# Tuning a minibinder against a Bacteroidota response regulator domain

The target is a response regulatory domain-containing protein from Bacteroidota, and the sequence used here may be a single domain of it. The binding site spans helices carrying F92, Y96, R97, L127, E128 and W131, a strand carrying F137, and loops that include V113, T114 and F121.

Target sequence: MTKLFKFFLAICLIKKKIEMNIINNKLDKIDKTILIVDDNPDYLKEMEEVVGSFGFKTIIANGQKKAEEILEHTKPDLAIYDLVMEKDDSGFILSYRTKKKYPNLPIIMISAVTSKRGMTFSLDTKLEKQWIKADVFLPKGIRYDQLHREIEKLLKM

Starting binder: SMLRDAKRVLRRAQRYLRRTTDKSDRALLRRLIRAARKAIRAVKRLGEESDRSQGLMSEAVYLLKAFKKLNGIPANDDDDDD

The predicted pose of the binder on its target:
Amino acid sequence: MTKLFKFFLAICLIKKKIEMNIINNKLDKIDKTILIVDDNPDYLKEMEEVVGSFGFKTIIANGQKKAEEILEHTKPDLAIYDLVMEKDDSGFILSYRTKKKYPNLPIIMISAVTSKRGMTFSLDTKLEKQWIKADVFLPKGIRYDQLHREIEKLLKM
Amino acid sequence: SMLRDAKRVLRRAQRYLRRTTDKSDRALLRRLIRAARKAIRAVKRLGEESDRSQGLMSEAVYLLKAFKKLNGIPANDDDDDD
């Protein structure tokens, strides 16, 4: 009887802790704002809807200039930048300037370079950490449930 | 320094290109080589603290990482010291 009561009490305490964590995560999402930057208007609209469906507030920008205007007056909780890699380094410039202004602001880079393999990666080496001012790289075709998990991970939810 | 690191990235990319036959991998390595060369020129002209130098260096290092991940090459800090 004493062992059974202690076991039941432990299960109840674990269950209550889980329920409180679920409530706190929902409240935190209401207060979180995600900046989304992409020059493709159809993709930008889709990302606004998807990220909004996760429960976050969103601010969208159609390019680097608009994104920098927003960042002058608003600190988002996380930023998602499209990385156009062929002949354009403006995603990396925006990321560098964003981290210079807000060193702890998490940045997700969306990249087509690894979309073929669906690869996600963080920075591993000293060289990468020295020169790349972003936190994680996601493929452009990433599943939206995975995008949701990456956002929550960077927000420490 | 950025100049030293950019030259190291360039040399490593050139070595990979000599050993690489796959068309898409070679195209990725040529993009990487272009970015590293642009970073070297930007650092010499503008200094490493310029936004352009920083952006180009970030691109070169990212493309090196992407190439290594796509080809199963380990992300070792000592990888490019040889």

The binder is an 82-residue minibinder with three helices, and it meets the target mostly through the third. Below, residues numbered up to 82 belong to the binder, and all higher numbers belong to the target. All structures and outcomes here are computed, and none is measured. Each variant is built on the best design so far, the working design, and compared with it.

1. What happens with M57W and S58L together? Both sit on helix 3, where M57 rests against the target's W131, and S58 touches F92 and hydrogen bonds to the W131 backbone. The variant scores below the starting design and is dropped. W57 still meets W131, but L58 trades the serine's contacts for packing with W131 and I132. The binder's D5 also loses its hydrogen bond to W131, and both D5 and V61 lose L127. The added bulk may push the binder out of place, though neither mutation can be singled out.

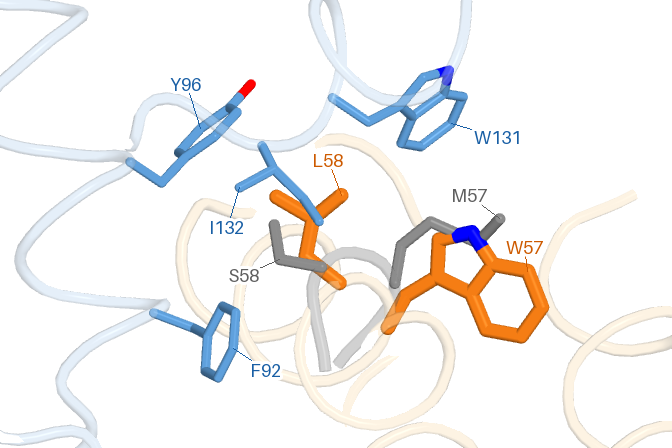
S58L and M57W with target residues F92, Y96, W131 and I132, showing old side chains in gray, new ones in orange and the target's residues in blue. The close-ups each come from a single predicted structure, whose polar contacts are dashed; a bond that most other predictions lack is treated as absent in the text.

2. How does A66V fare? A66, farther along helix 3, only grazes the target's V113 and T114. The mutation is a predicted gain and enters the working design. Valine settles against T114 and F121, probably filling space that alanine leaves empty. The gain comes even though Y62 loses V113 and L70 loses a backbone hydrogen bond to R117.

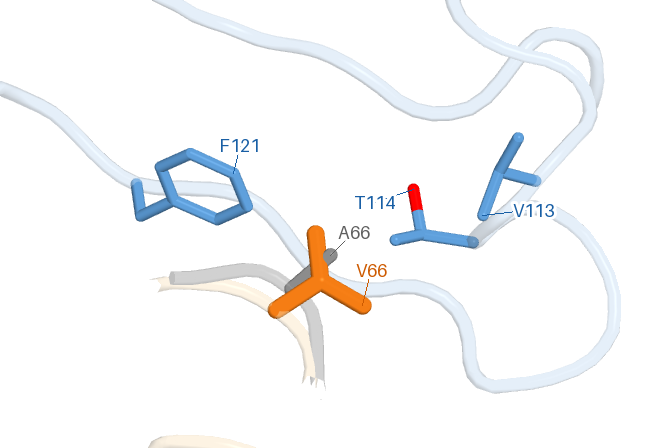
A66V with the target's V113, T114 and F121.

3. What about combining L56K, S58W and A75L? On helix 3, L56 brushes D89, while S58 has its F92 contact and its hydrogen bond to the W131 backbone. A75, in the tail, lightly touches D124 and T125. This variant underperforms in silico and is set aside. K56 forms no salt bridge with D89, L75 lies against D124 and T125, and W58 reaches F92, S95, M109, I132, K133, A134 and F137. Meanwhile, packing is lost between D51 and R97 and between V66 and T114. The tryptophan may wedge the surfaces apart, but the other mutations could also contribute.

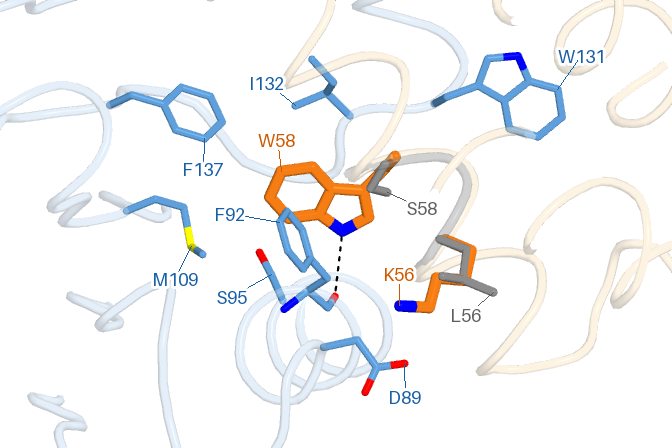
S58W and L56K with the target's D89, F92, S95, M109, W131, I132 and F137.

4. What do S58A and Y62F do as a pair? Each removes a hydroxyl from helix 3. S58 hydrogen bonds to the W131 backbone, and Y62 hydrogen bonds to S111 while its ring sits among L83, F92, F121 and F137. The pair scores above the working design, and both mutations are carried forward. A58 fits against F92 and I132, and F62 keeps the ring's neighbors and adds V113, although V66 loses touch with T114. This greasy patch plausibly prefers nonpolar groups even at the price of those hydrogen bonds. How the credit divides is unknown.

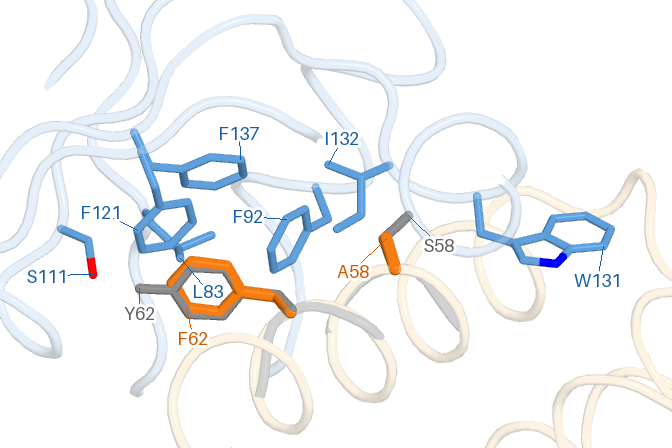
Y62F and S58A with the target's L83, F92, S111, F121, W131, I132 and F137.

5. Does K38R make a difference? K38 is on helix 2 and has no consistent contact with the target. The variant ranks about level, so the working design stays as it is. Arginine keeps the positive charge and finds no steady partner either, which would explain the lack of change.

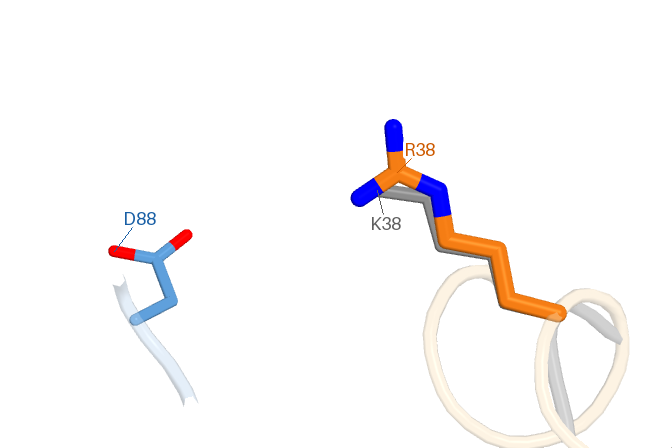
K38R with the target's D88.

6. And if K38R comes with E59L and L63Y? Neither K38 nor L63, on helix 3, has a steady target contact. E59 lies against F92, with its negative charge close to that of D89. The combination is predicted to be advantageous, and all three mutations join the working design. L59 nestles against D88 and F92, R38 now forms a salt bridge with D88, and Y63 just reaches V113. The binder's R52 also pairs with D89, despite coming near the positive K87. Removing an acid from beside this acidic patch may relieve repulsion and let the arginines engage. K38R alone is neutral, but the individual contributions here remain unresolved.

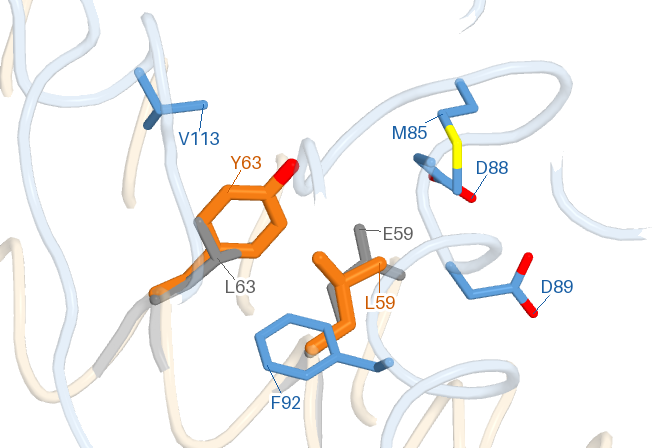
E59L and L63Y with the target's M85, D88, D89, F92 and V113.

7. What is the effect of R8K? R8, on helix 1, makes no lasting contact with the target. The ranking hardly moves, and the mutation is not kept. Lysine carries the same charge and likewise stays clear of the target, so the interface probably sees little difference.

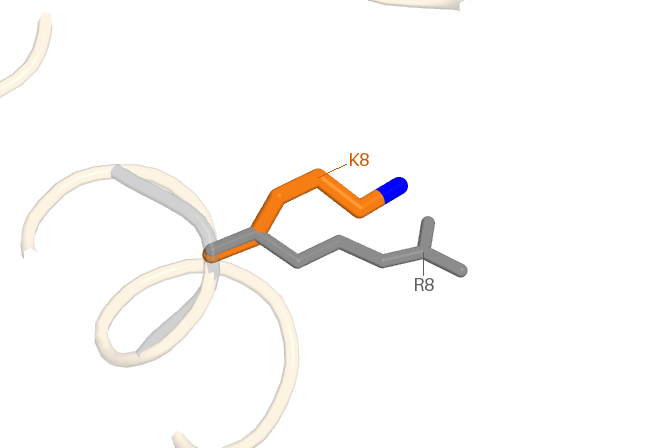
R8K, with no target residue close enough to be drawn.

8. How does the design respond to D51P? At the start of helix 3, D51 leans on Y96 and R97 and forms a salt bridge with R97. Proline is predicted to be tolerated, though it is not adopted. It keeps the packing with both residues but loses the salt bridge, while the binder's E48 gains contact with W131. Proline often fits a helix's first turn, and the salt bridge appears to be dispensable.

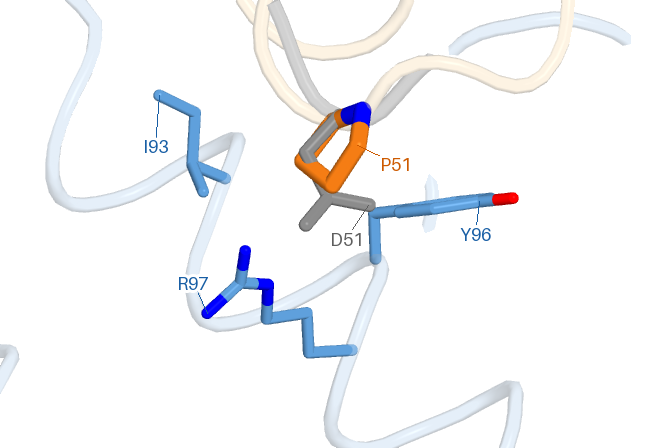
D51P with the target's I93, Y96 and R97.

9. What comes of D5Y plus R38Y? D5, on helix 1, touches L127 and W131 and hydrogen bonds to W131, while R38 has its salt bridge with D88. The result is a predicted loss, and both mutations are discarded. Y5 keeps the packing without the hydrogen bond, Y38 has no steady partner, and V61 slips away from L127. Either missing polar interaction could be responsible. However, the earlier K38 has no steady contact either, and this variant cannot separate the effects.

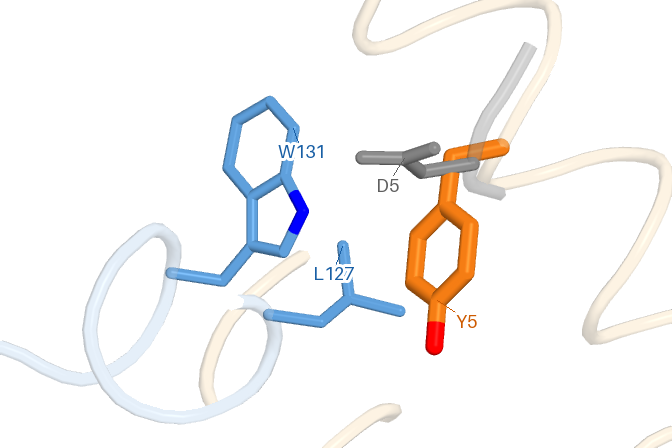
D5Y with the target's L127 and W131.

10. Does E49D change anything? E49, in the loop before helix 3, hydrogen bonds to Y96. The variant scores on a par with the working design, which is retained. The shorter D49 still has a hydrogen bond to Y96, now through backbone, which may be an adequate substitute.

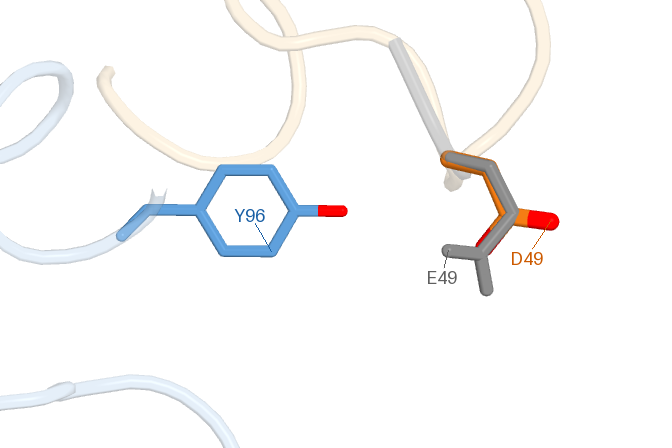
E49D with the target's Y96.

11. Where does N76D land? N76 sits in the tail without a regular target partner. The prediction is essentially unchanged, and asparagine stays. D76 only skims T125, so the added negative charge probably has little to interact with.

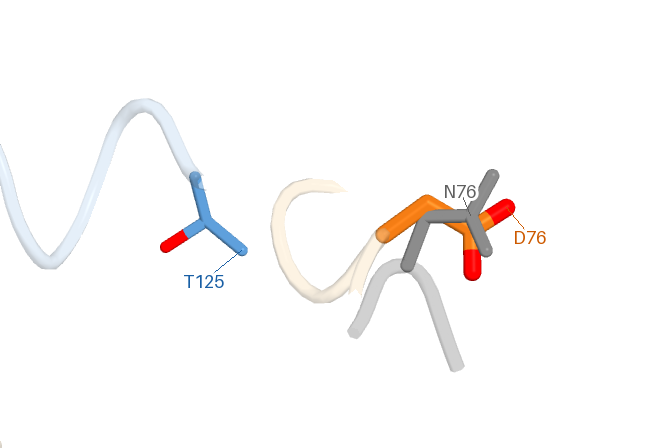
N76D with the target's T125.

12. What does A58L do on its own? A58 sits on helix 3 against F92 and I132. The variant ranks far lower and is rejected. No reliable bound arrangement is predicted, so there are no new contacts to interpret. The likeliest reason is that leucine is too large for this spot. That fits the earlier losses with leucine or tryptophan here, although those variants carry other mutations too.

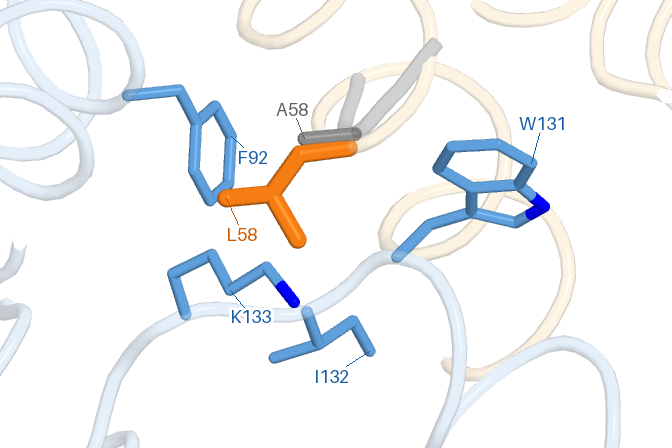
A58L with the target's F92, W131, I132 and K133.

13. How do R19Q, S24D and E48Q perform together? R19 on helix 1 and S24 on helix 2 have no steady target contacts, and the loop residue E48 grazes W131. The set is neutral in silico and is left out. Q19 remains free of the target, D24 comes just within reach of K116, and Q48 still grazes W131. These positions seem too peripheral to matter much.

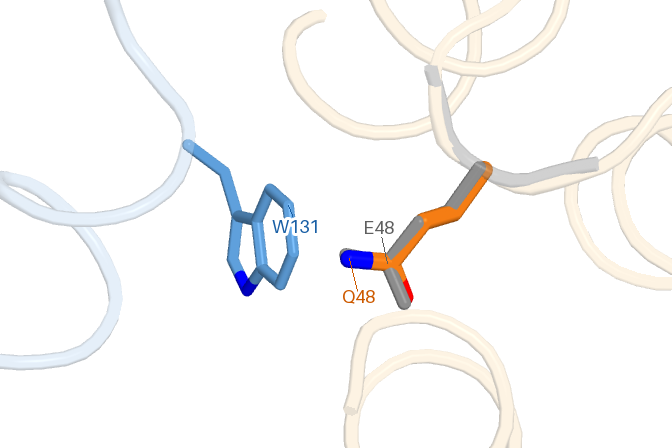
E48Q with the target's W131.

14. What follows from L70A? Near the end of helix 3, L70 rests on R117 and M119. Alanine is predicted to be tolerated, but it brings no gain and leucine stays. A70 makes only faint contact with those residues, which suggests that packing at this edge contributes little.

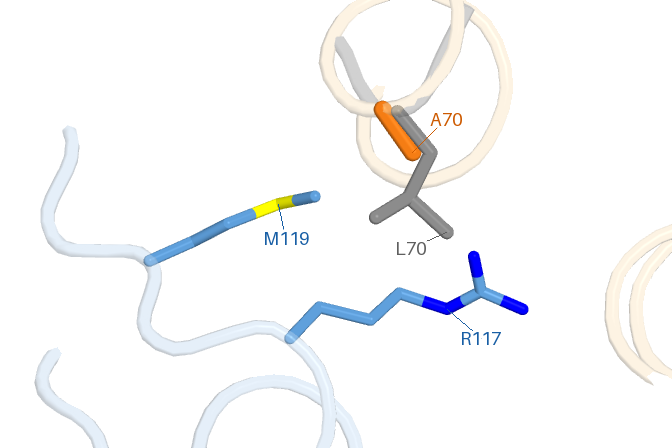
L70A with the target's R117 and M119.

15. What if E49D and D51P are combined? E49 hydrogen bonds to Y96, and D51 touches Y96 and forms a salt bridge with R97. The pair ranks about the same as the working design and is not taken up. As in the single variants, D49 has a backbone hydrogen bond to Y96, and P51 lies against Y96 and R97. This end of the interface seems to accept more than one chemistry.

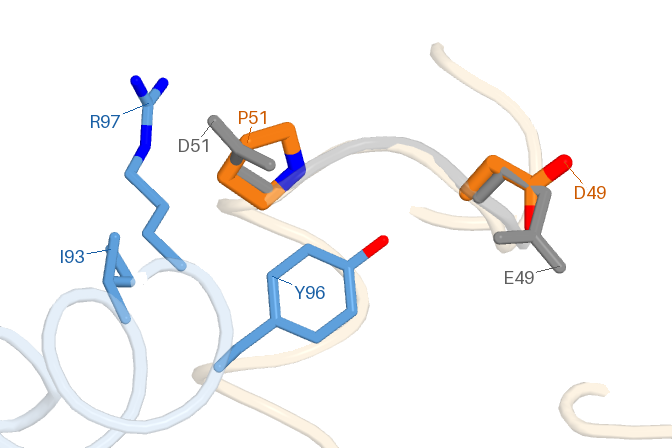
D51P and E49D with the target's I93, Y96 and R97.

16. How does V66Y compare? In the working design, V66 on helix 3 touches T114 and F121. The variant scores about even, so valine remains. Y66 gives up F121 but meets V113, T114 and M119 and hydrogen bonds to the V113 backbone, while F62 gains T114. The new contacts may simply offset the lost one. Position 66 appears to have room for a large ring without profiting from it.

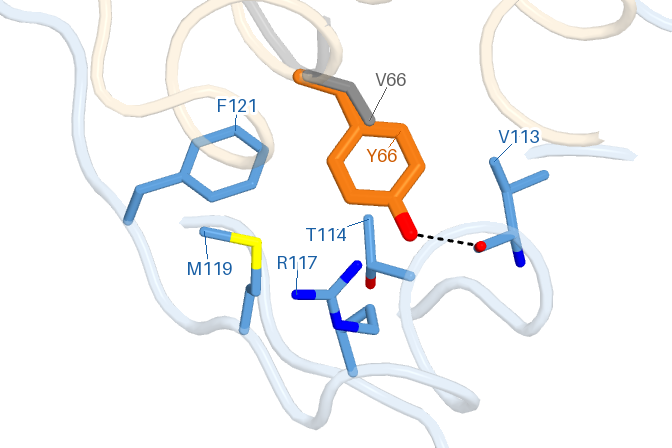
V66Y with the target's V113, T114, R117, M119 and F121.

The best design overall is variant 6, which carries K38R, S58A, E59L, Y62F, L63Y and A66V. It ranks far higher than the starting binder, and its interface is predicted with confidence.

Final binder: SMLRDAKRVLRRAQRYLRRTTDKSDRALLRRLIRAARRAIRAVKRLGEESDRSQGLMALAVFYLKVFKKLNGIPANDDDDDD

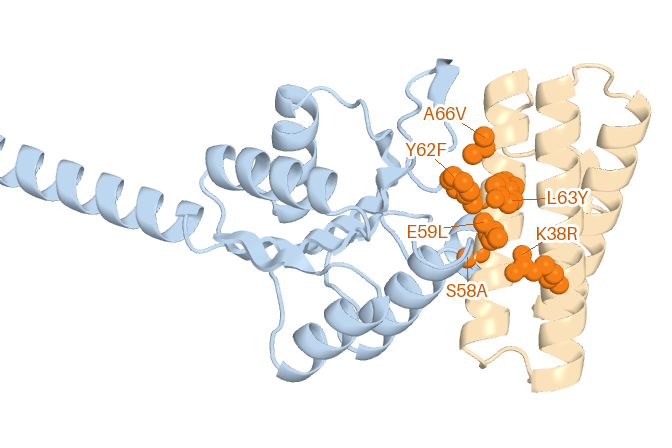
The whole final complex, with the target in pale blue, the binder in pale orange and the side chains that differ from the start as orange spheres.

So what does this target want from a binder? The predictions favor a nonpolar face on helix 3, with a small alanine at 58 against F92 and I132, leucine at 59 beside F92, and phenylalanine at 62 among L83, F92, V113, F121 and F137. Support for these residues comes from combined mutations. At 66, valine on its own outperforms alanine, and tyrosine does about as well as valine. The binder's V61 and K65, never varied, add modelled packing around W131 and salt bridges to D124 and E128.

Around that core, the favored design places R34, R38 and R52 opposite the target's acidic D88 and D89, and keeps D5 hydrogen bonded to W131. Positions 8, 19, 24, 48, 49, 51, 70 and 76 tolerate the substitutions tried. The predictions argue most clearly against bulk at 58 and, more tentatively, against an acid at 59 or replacing D5 and R38 together with tyrosines.